# Side-chain changes in a minibinder against ADP-ribosyl-(dinitrogen reductase) hydrolase

The target, ADP-ribosyl-(dinitrogen reductase) hydrolase: MAQSATPNLQISPSVQQKLAGKKPPVKQDEILQCFANREGKFLLDTREDHKSDPPTRWFIAETNFGRKLKIAFIPRGAVVTIRTAYDPNDDELRIYNKHGMQTN

The starting 90-residue minibinder: NEEEEDSEEYGFKVNGKNTDAEEAKYYRPVPEGEDSPELRAFLMRAALGQYLLIVSLHKSGAISDAEHAKNAGMNPEQWAEMKALAAALQ

A model of the two together, with the target as the first chain:
Amino acid sequence: MAQSATPNLQISPSVQQKLAGKKPPVKQDEILQCFANREGKFLLDTREDHKSDPPTRWFIAETNFGRKLKIAFIPRGAVVTIRTAYDPNDDELRIYNKHGMQTN
Amino acid sequence: NEEEEDSEEYGFKVNGKNTDAEEAKYYRPVPEGEDSPELRAFLMRAALGQYLLIVSLHKSGAISDAEHAKNAGMNPEQWAEMKALAAALQ
């Protein structure tokens, strides 16, 4: 029962190491909080030098304590694979506010 | 898949010059209807996990119900939906 309520998030060991090296480190709990707290849409990253199959999606959201994170992930069926997560720069914030915060 | 370094890989380059066409590749919307049922279930489970944590804090007396909803960042409709989902698990 408790495990069926747990999101199926995959973070490879090398990505875990990358997230641990961020300043401050990005924890799995923070990533899950961002998914839970998301107010905007997912955007696609279709840049040639960042191609993935399926395409990488990204969004910006806040953790429970107000930290803004950009989350880049690949949805593969029931599993969400984290590609990276980090504090976004001002350009990414502007882009997300303009293109990701649209309502239907 | 790729285990690439930090924010420069996924961010706009500081002081770099991207064409309008290159920047457009960065914010293309997900096509309508592409959120699979599986992805929606993942998102609901993430929200449920957050809700259950906050319920536990509320039951311990650490936070009020109003602080509960505020910490979740939910409007009243979203909050009601989350409570109904959590009740269905009980």

In the starting model, binder helix 2 lay against a largely nonpolar target surface that included P7, L9, F35, F42 and V80. The loop before that helix ran along target L44, T46 and R57, while helix 1 and the N-terminal loop met a more polar region around target R47, H50 and R83. All structures and effects described here came from computation, and none from experiment.

Each step made one mutation in the current lead, the best design up to that point.

## Helix 2 and the loops before it

With F to L at position 42 in place, the target was predicted to be engaged worse than by the starting design. The binder's phenylalanine had rested among target P7, N8, L9, F35 and V80. The leucine variant could not be placed reliably, so it is only an inference that a smaller side chain filled this site poorly. Phenylalanine stayed.

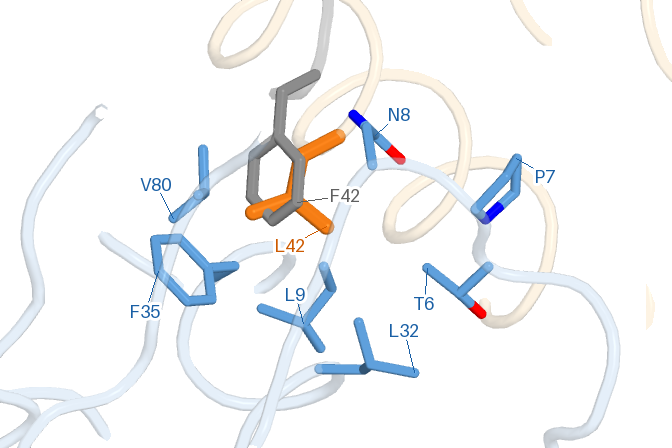
F to L at position 42, with the old side chain in gray, the new one in orange, and target residues including P7, L9, F35 and V80 in blue. Throughout, dashed lines are the polar contacts of just the one model drawn; the description keeps to bonds found in a majority of the models.

For the variant with A to E at position 47, predicted affinity held steady. Alanine had only grazed target A36, and the longer glutamate leaned against it, though a methyl group offers a carboxylate no charge partner. Binder A46 also reached A36, while binder L39 left target F42. The mutation was not kept.

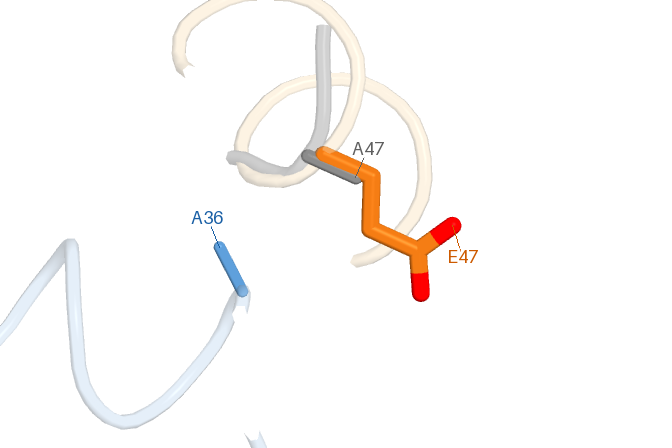
A to E at position 47, beside target A36.

The computed outcome for L to F at position 39, compared with the current lead, was a wash. Leucine had touched target F42, and the ring extended that contact to target F73, P75 and V80. An aromatic group suits such neighbors, and the contacts do not explain why the extra packing brought no benefit. Leucine remained.

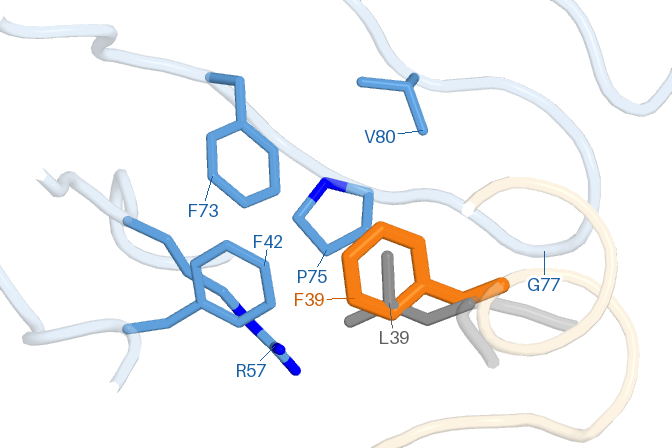
L to F at position 39, with target F42, F73, P75 and V80.

The binder was next changed from E to K at position 9, with no net effect on modelled binding. Its backbone kept a hydrogen bond to target H50 and added one to R47, but the lysine brought a positive charge close to target R83. These effects may have offset each other, and glutamate was retained.

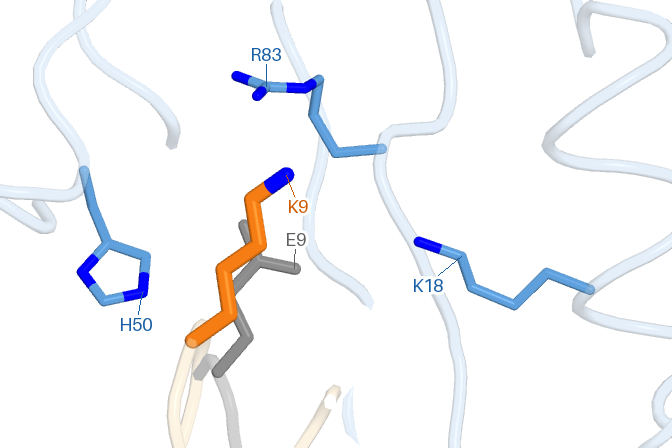
E to K at position 9, with target K18, H50 and R83.

The predicted grip of the variant with E to Q at position 34 neither tightened nor loosened. Both residues made a backbone hydrogen bond to target R57, an interaction that need not depend on the binder side chain's charge. Elsewhere, binder E9 gained a salt bridge to target K18. The starting design remained the current lead.

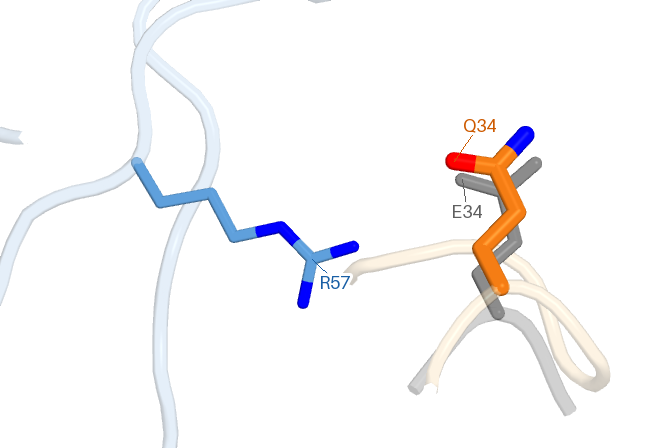
E to Q at position 34, beside target R57.

## Helices 2 and 3

With M to R at position 74 in place, the target was predicted to be engaged far better than by the current lead. Methionine, in helix 3, had made no lasting contact. Arginine lay against target N37 and E39, formed a salt bridge with E62 and hydrogen-bonded to the backbone of T63. Its long reach and positively charged tip probably suited this acidic patch. Binder N75 and Q78 also gained hydrogen bonds to the backbones of target R38 and A36, respectively. This variant became the current lead.

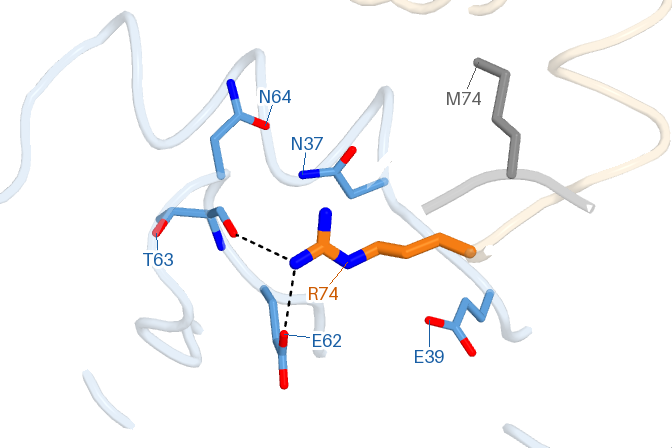
M to R at position 74, with target N37, E39, E62 and T63.

For the variant with L to R at position 43, computed affinity declined. Like leucine, arginine touched target F42, but it also placed its charge near target R38. Repulsion is a likely cause, a reminder that an arginine's value depends on the charges around it. Leucine was kept.

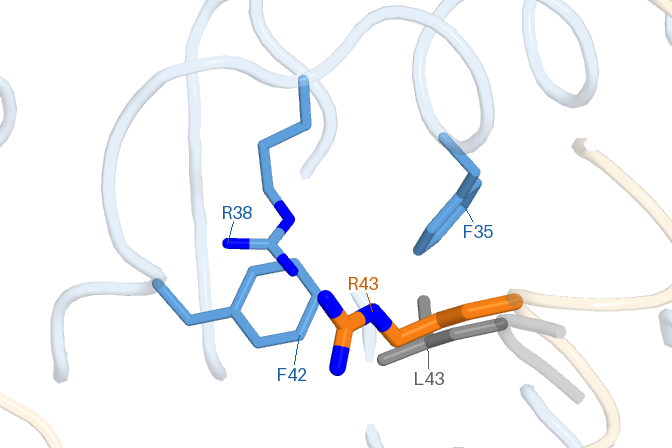
L to R at position 43, with target F35, R38 and F42.

The predicted outcome for F to S at position 42, set against the current lead, was a loss. Serine only brushed target P7, N8 and A78, giving up the ring's contacts with L9, F35 and V80. Since both nonpolar leucine and polar serine fell short, the site appeared to need the size or shape of the ring, which was retained.

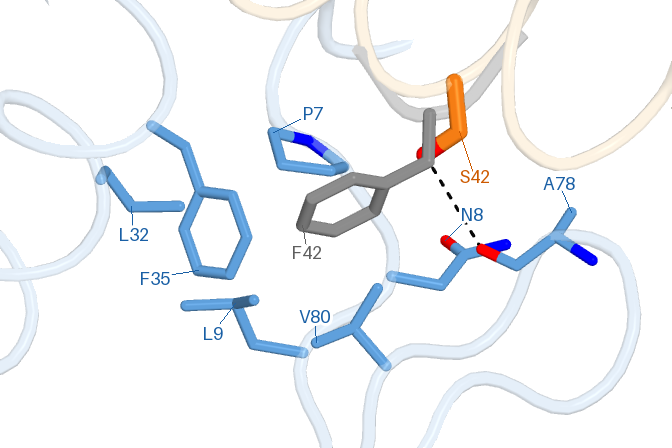
F to S at position 42, with target P7, N8, L9, F35, A78 and V80.

The binder was then changed from Q to N at position 50, and modelled binding was enhanced. Asparagine preserved glutamine's hydrogen bonds to target N37 and N64 and its contact with A36, while also touching Q33. Binder N71 settled against target N64 as well. The same amide on a shorter stem may have allowed a closer fit. The mutation was carried forward alongside R74.

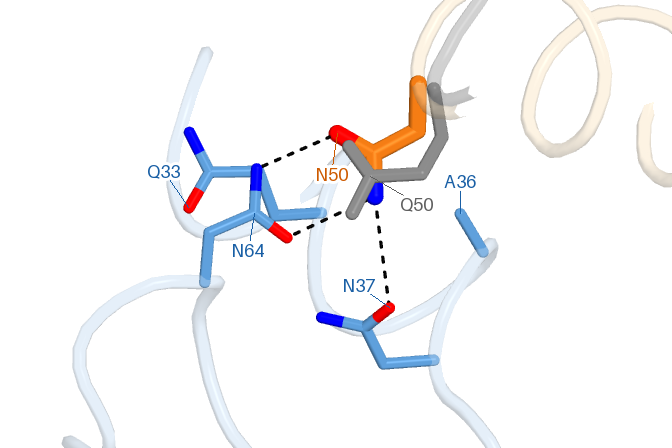
Q to N at position 50, with target Q33, A36, N37 and N64.

The predicted grip of the variant with N to Y at position 50 loosened sharply. Tyrosine touched target A36, N37 and N64 and still hydrogen-bonded to N37, but lost the hydrogen bond to N64 and the contact with Q33. Binder I54 and N71 also lost hold of target N64, suggesting that the bulky ring pushed the surfaces apart. Asparagine stayed.

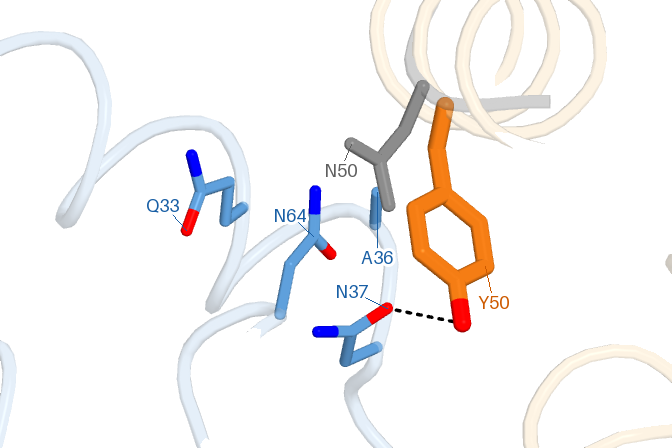
N to Y at position 50, with target Q33, A36, N37 and N64.

## The N-terminal loop

With V to N at position 14 in place, the target was engaged about as well as by the current lead, according to the prediction. Valine had no stable partner, and asparagine merely skimmed target D91. Backbone hydrogen bonds were gained at binder F12 and lost at E9. The mutation was set aside.

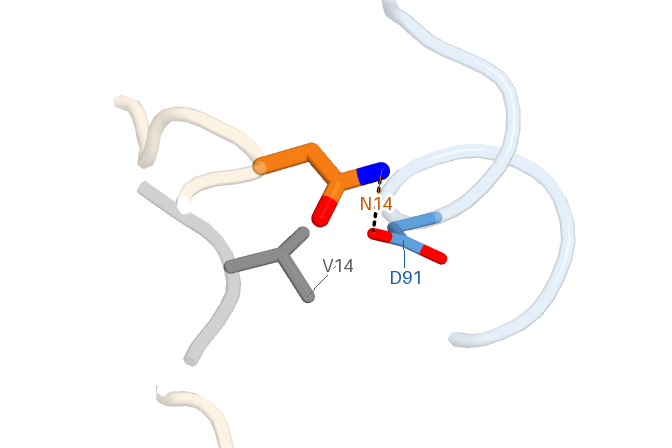
V to N at position 14, near target D91, with the old binder laid onto the new pose.

For the variant with N to Y at position 18, predicted affinity improved. Asparagine had made no persistent contact, whereas tyrosine lay against target R47. Binder Y27 also gained packing and a hydrogen bond with R47, plus contact with target D45, although binder Y10 lost its backbone bond to R47. Aromatic rings pair well with arginine's flat, charged end, so surrounding R47 with tyrosines plausibly explains the gain. Y18 joined the current lead.

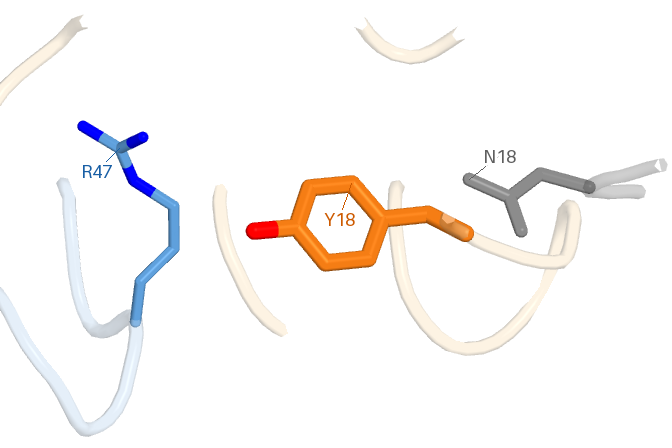
N to Y at position 18, beside target R47.

Relative to this new lead, the computed outcome for S to F at position 7 was a wash. Serine had no steady contact in that design, and phenylalanine scarcely reached target Y86, while binder Y10 slipped off target T84. The ring probably buried too little surface to help, and it was not adopted.

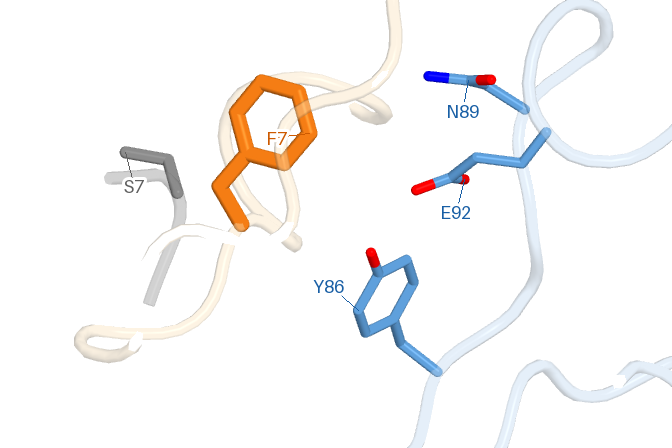
S to F at position 7, with target Y86, N89 and E92.

## Helices 3 and 4

Changing the binder from K to Y at position 70 had no net effect on predicted binding. Lysine had lightly touched target E62 and G66. Tyrosine hydrogen-bonded to E62, and binder R74 added a bond to target N37. Because E62 was already paired with R74, another partner may have offered little. Lysine remained.

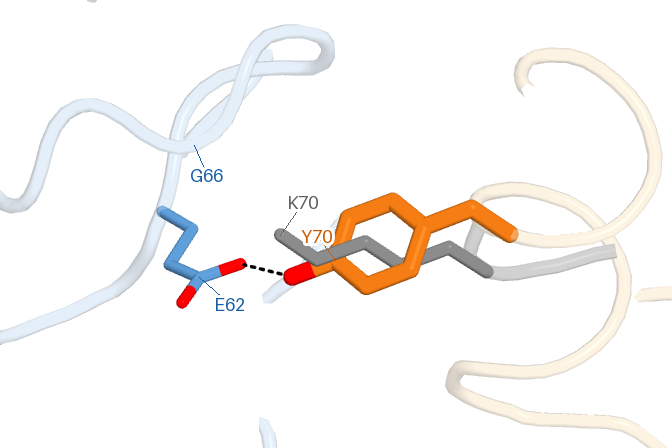
K to Y at position 70, with target E62 and G66.

The modelled grip of the variant with Q to V at position 78 was neither tighter nor looser. Valine gave up glutamine's hydrogen bond to the backbone of target A36 and found no replacement. That bond had appeared together with binder R74, so it was probably not the main source of the earlier gain. The current lead kept glutamine.

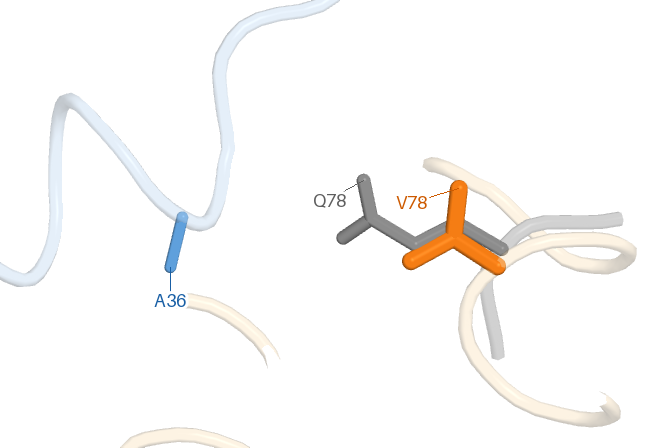
Q to V at position 78, near target A36.

With N to H at position 71 in place, predicted engagement of the target roughly matched that of the current lead. Histidine reproduced asparagine's packing against target N64 and its hydrogen bond to that residue's backbone, consistent with either side chain serving as a donor. Some packing elsewhere lapsed, including binder I63 against target F65. Asparagine was retained.

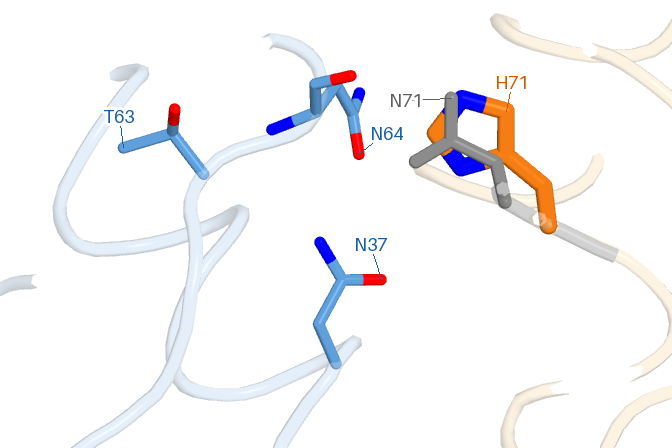
N to H at position 71, with target N37, T63 and N64.

## The loops on either side of helix 1

For the variant with V to Y at position 30, computed affinity held steady. Both residues touched target F42, L44 and R57 and made the same main-chain hydrogen bond with target F42. The position evidently had room for a ring, but the ring found no new partner. Valine stayed.

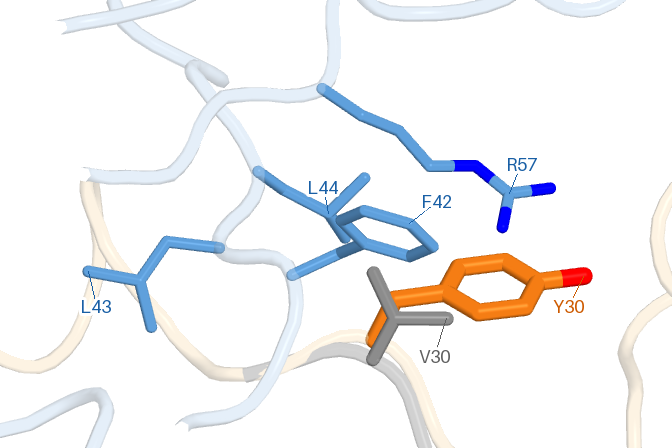
V to Y at position 30, with target F42, L44 and R57.

The predicted outcome for E to F at position 2 was a draw with the current lead. Neither residue held a contact with the target, so the added hydrophobic surface presumably had nothing to bury itself against. The mutation was dropped.

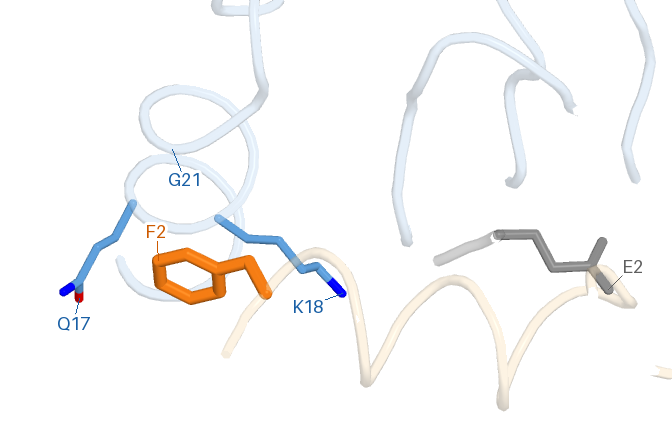
E to F at position 2, with target Q17, K18 and G21, and the old binder laid onto the new pose.

The binder was changed from E to Q at position 3, and no net effect on computed binding followed. Glutamate had lacked a steady partner, and glutamine made only glancing contact with target K22 and K23, probably too little to matter. It was not carried forward.

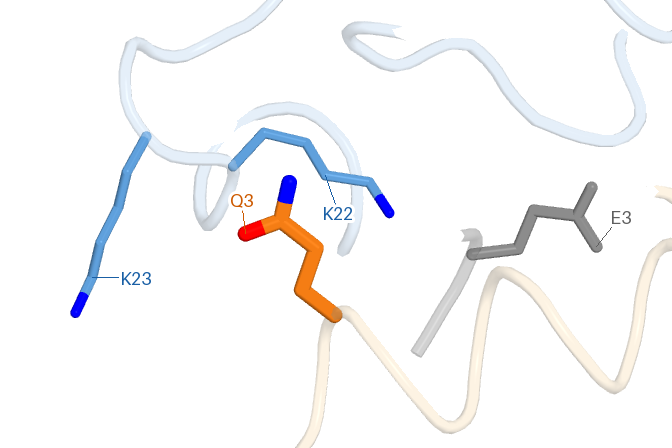
E to Q at position 3, near target K22 and K23, with the old binder laid onto the new pose.

## The whole interface

The best design combined M to R at position 74, Q to N at position 50 and N to Y at position 18. It was predicted to bind far better than the starting design, and its interface was modelled with confidence.

Its sequence: NEEEEDSEEYGFKVNGKYTDAEEAKYYRPVPEGEDSPELRAFLMRAALGNYLLIVSLHKSGAISDAEHAKNAGRNPEQWAEMKALAAALQ

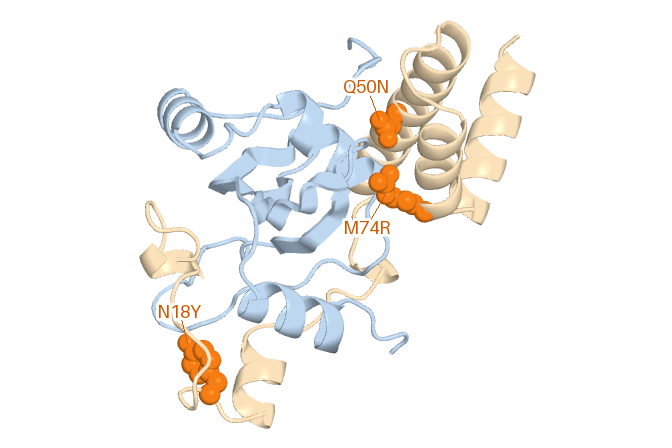
The final complex, with the target in pale blue, the binder in pale orange and the side chains that differ from the start as orange spheres.

The predictions favored a binder with a large aromatic side chain at position 42, facing target P7, L9, F35 and V80, and a nonpolar residue beside it at position 43. On the polar surfaces, they favored arginine at position 74 to reach target E62, a short amide at position 50 to bond with target N37 and N64, and tyrosine at position 18 against target R47. Binder Y26, R28 and V30 also paired their backbones with the target's, although only position 30 was varied among them.

The changes to avoid, by these predictions, were a smaller residue at position 42, a positive charge at position 43 near target R38, and a bulky ring at position 50. Larger rings at positions 30 and 39, the replacements at positions 70, 71 and 78, and changes near the N-terminus were tolerated but brought no predicted gain.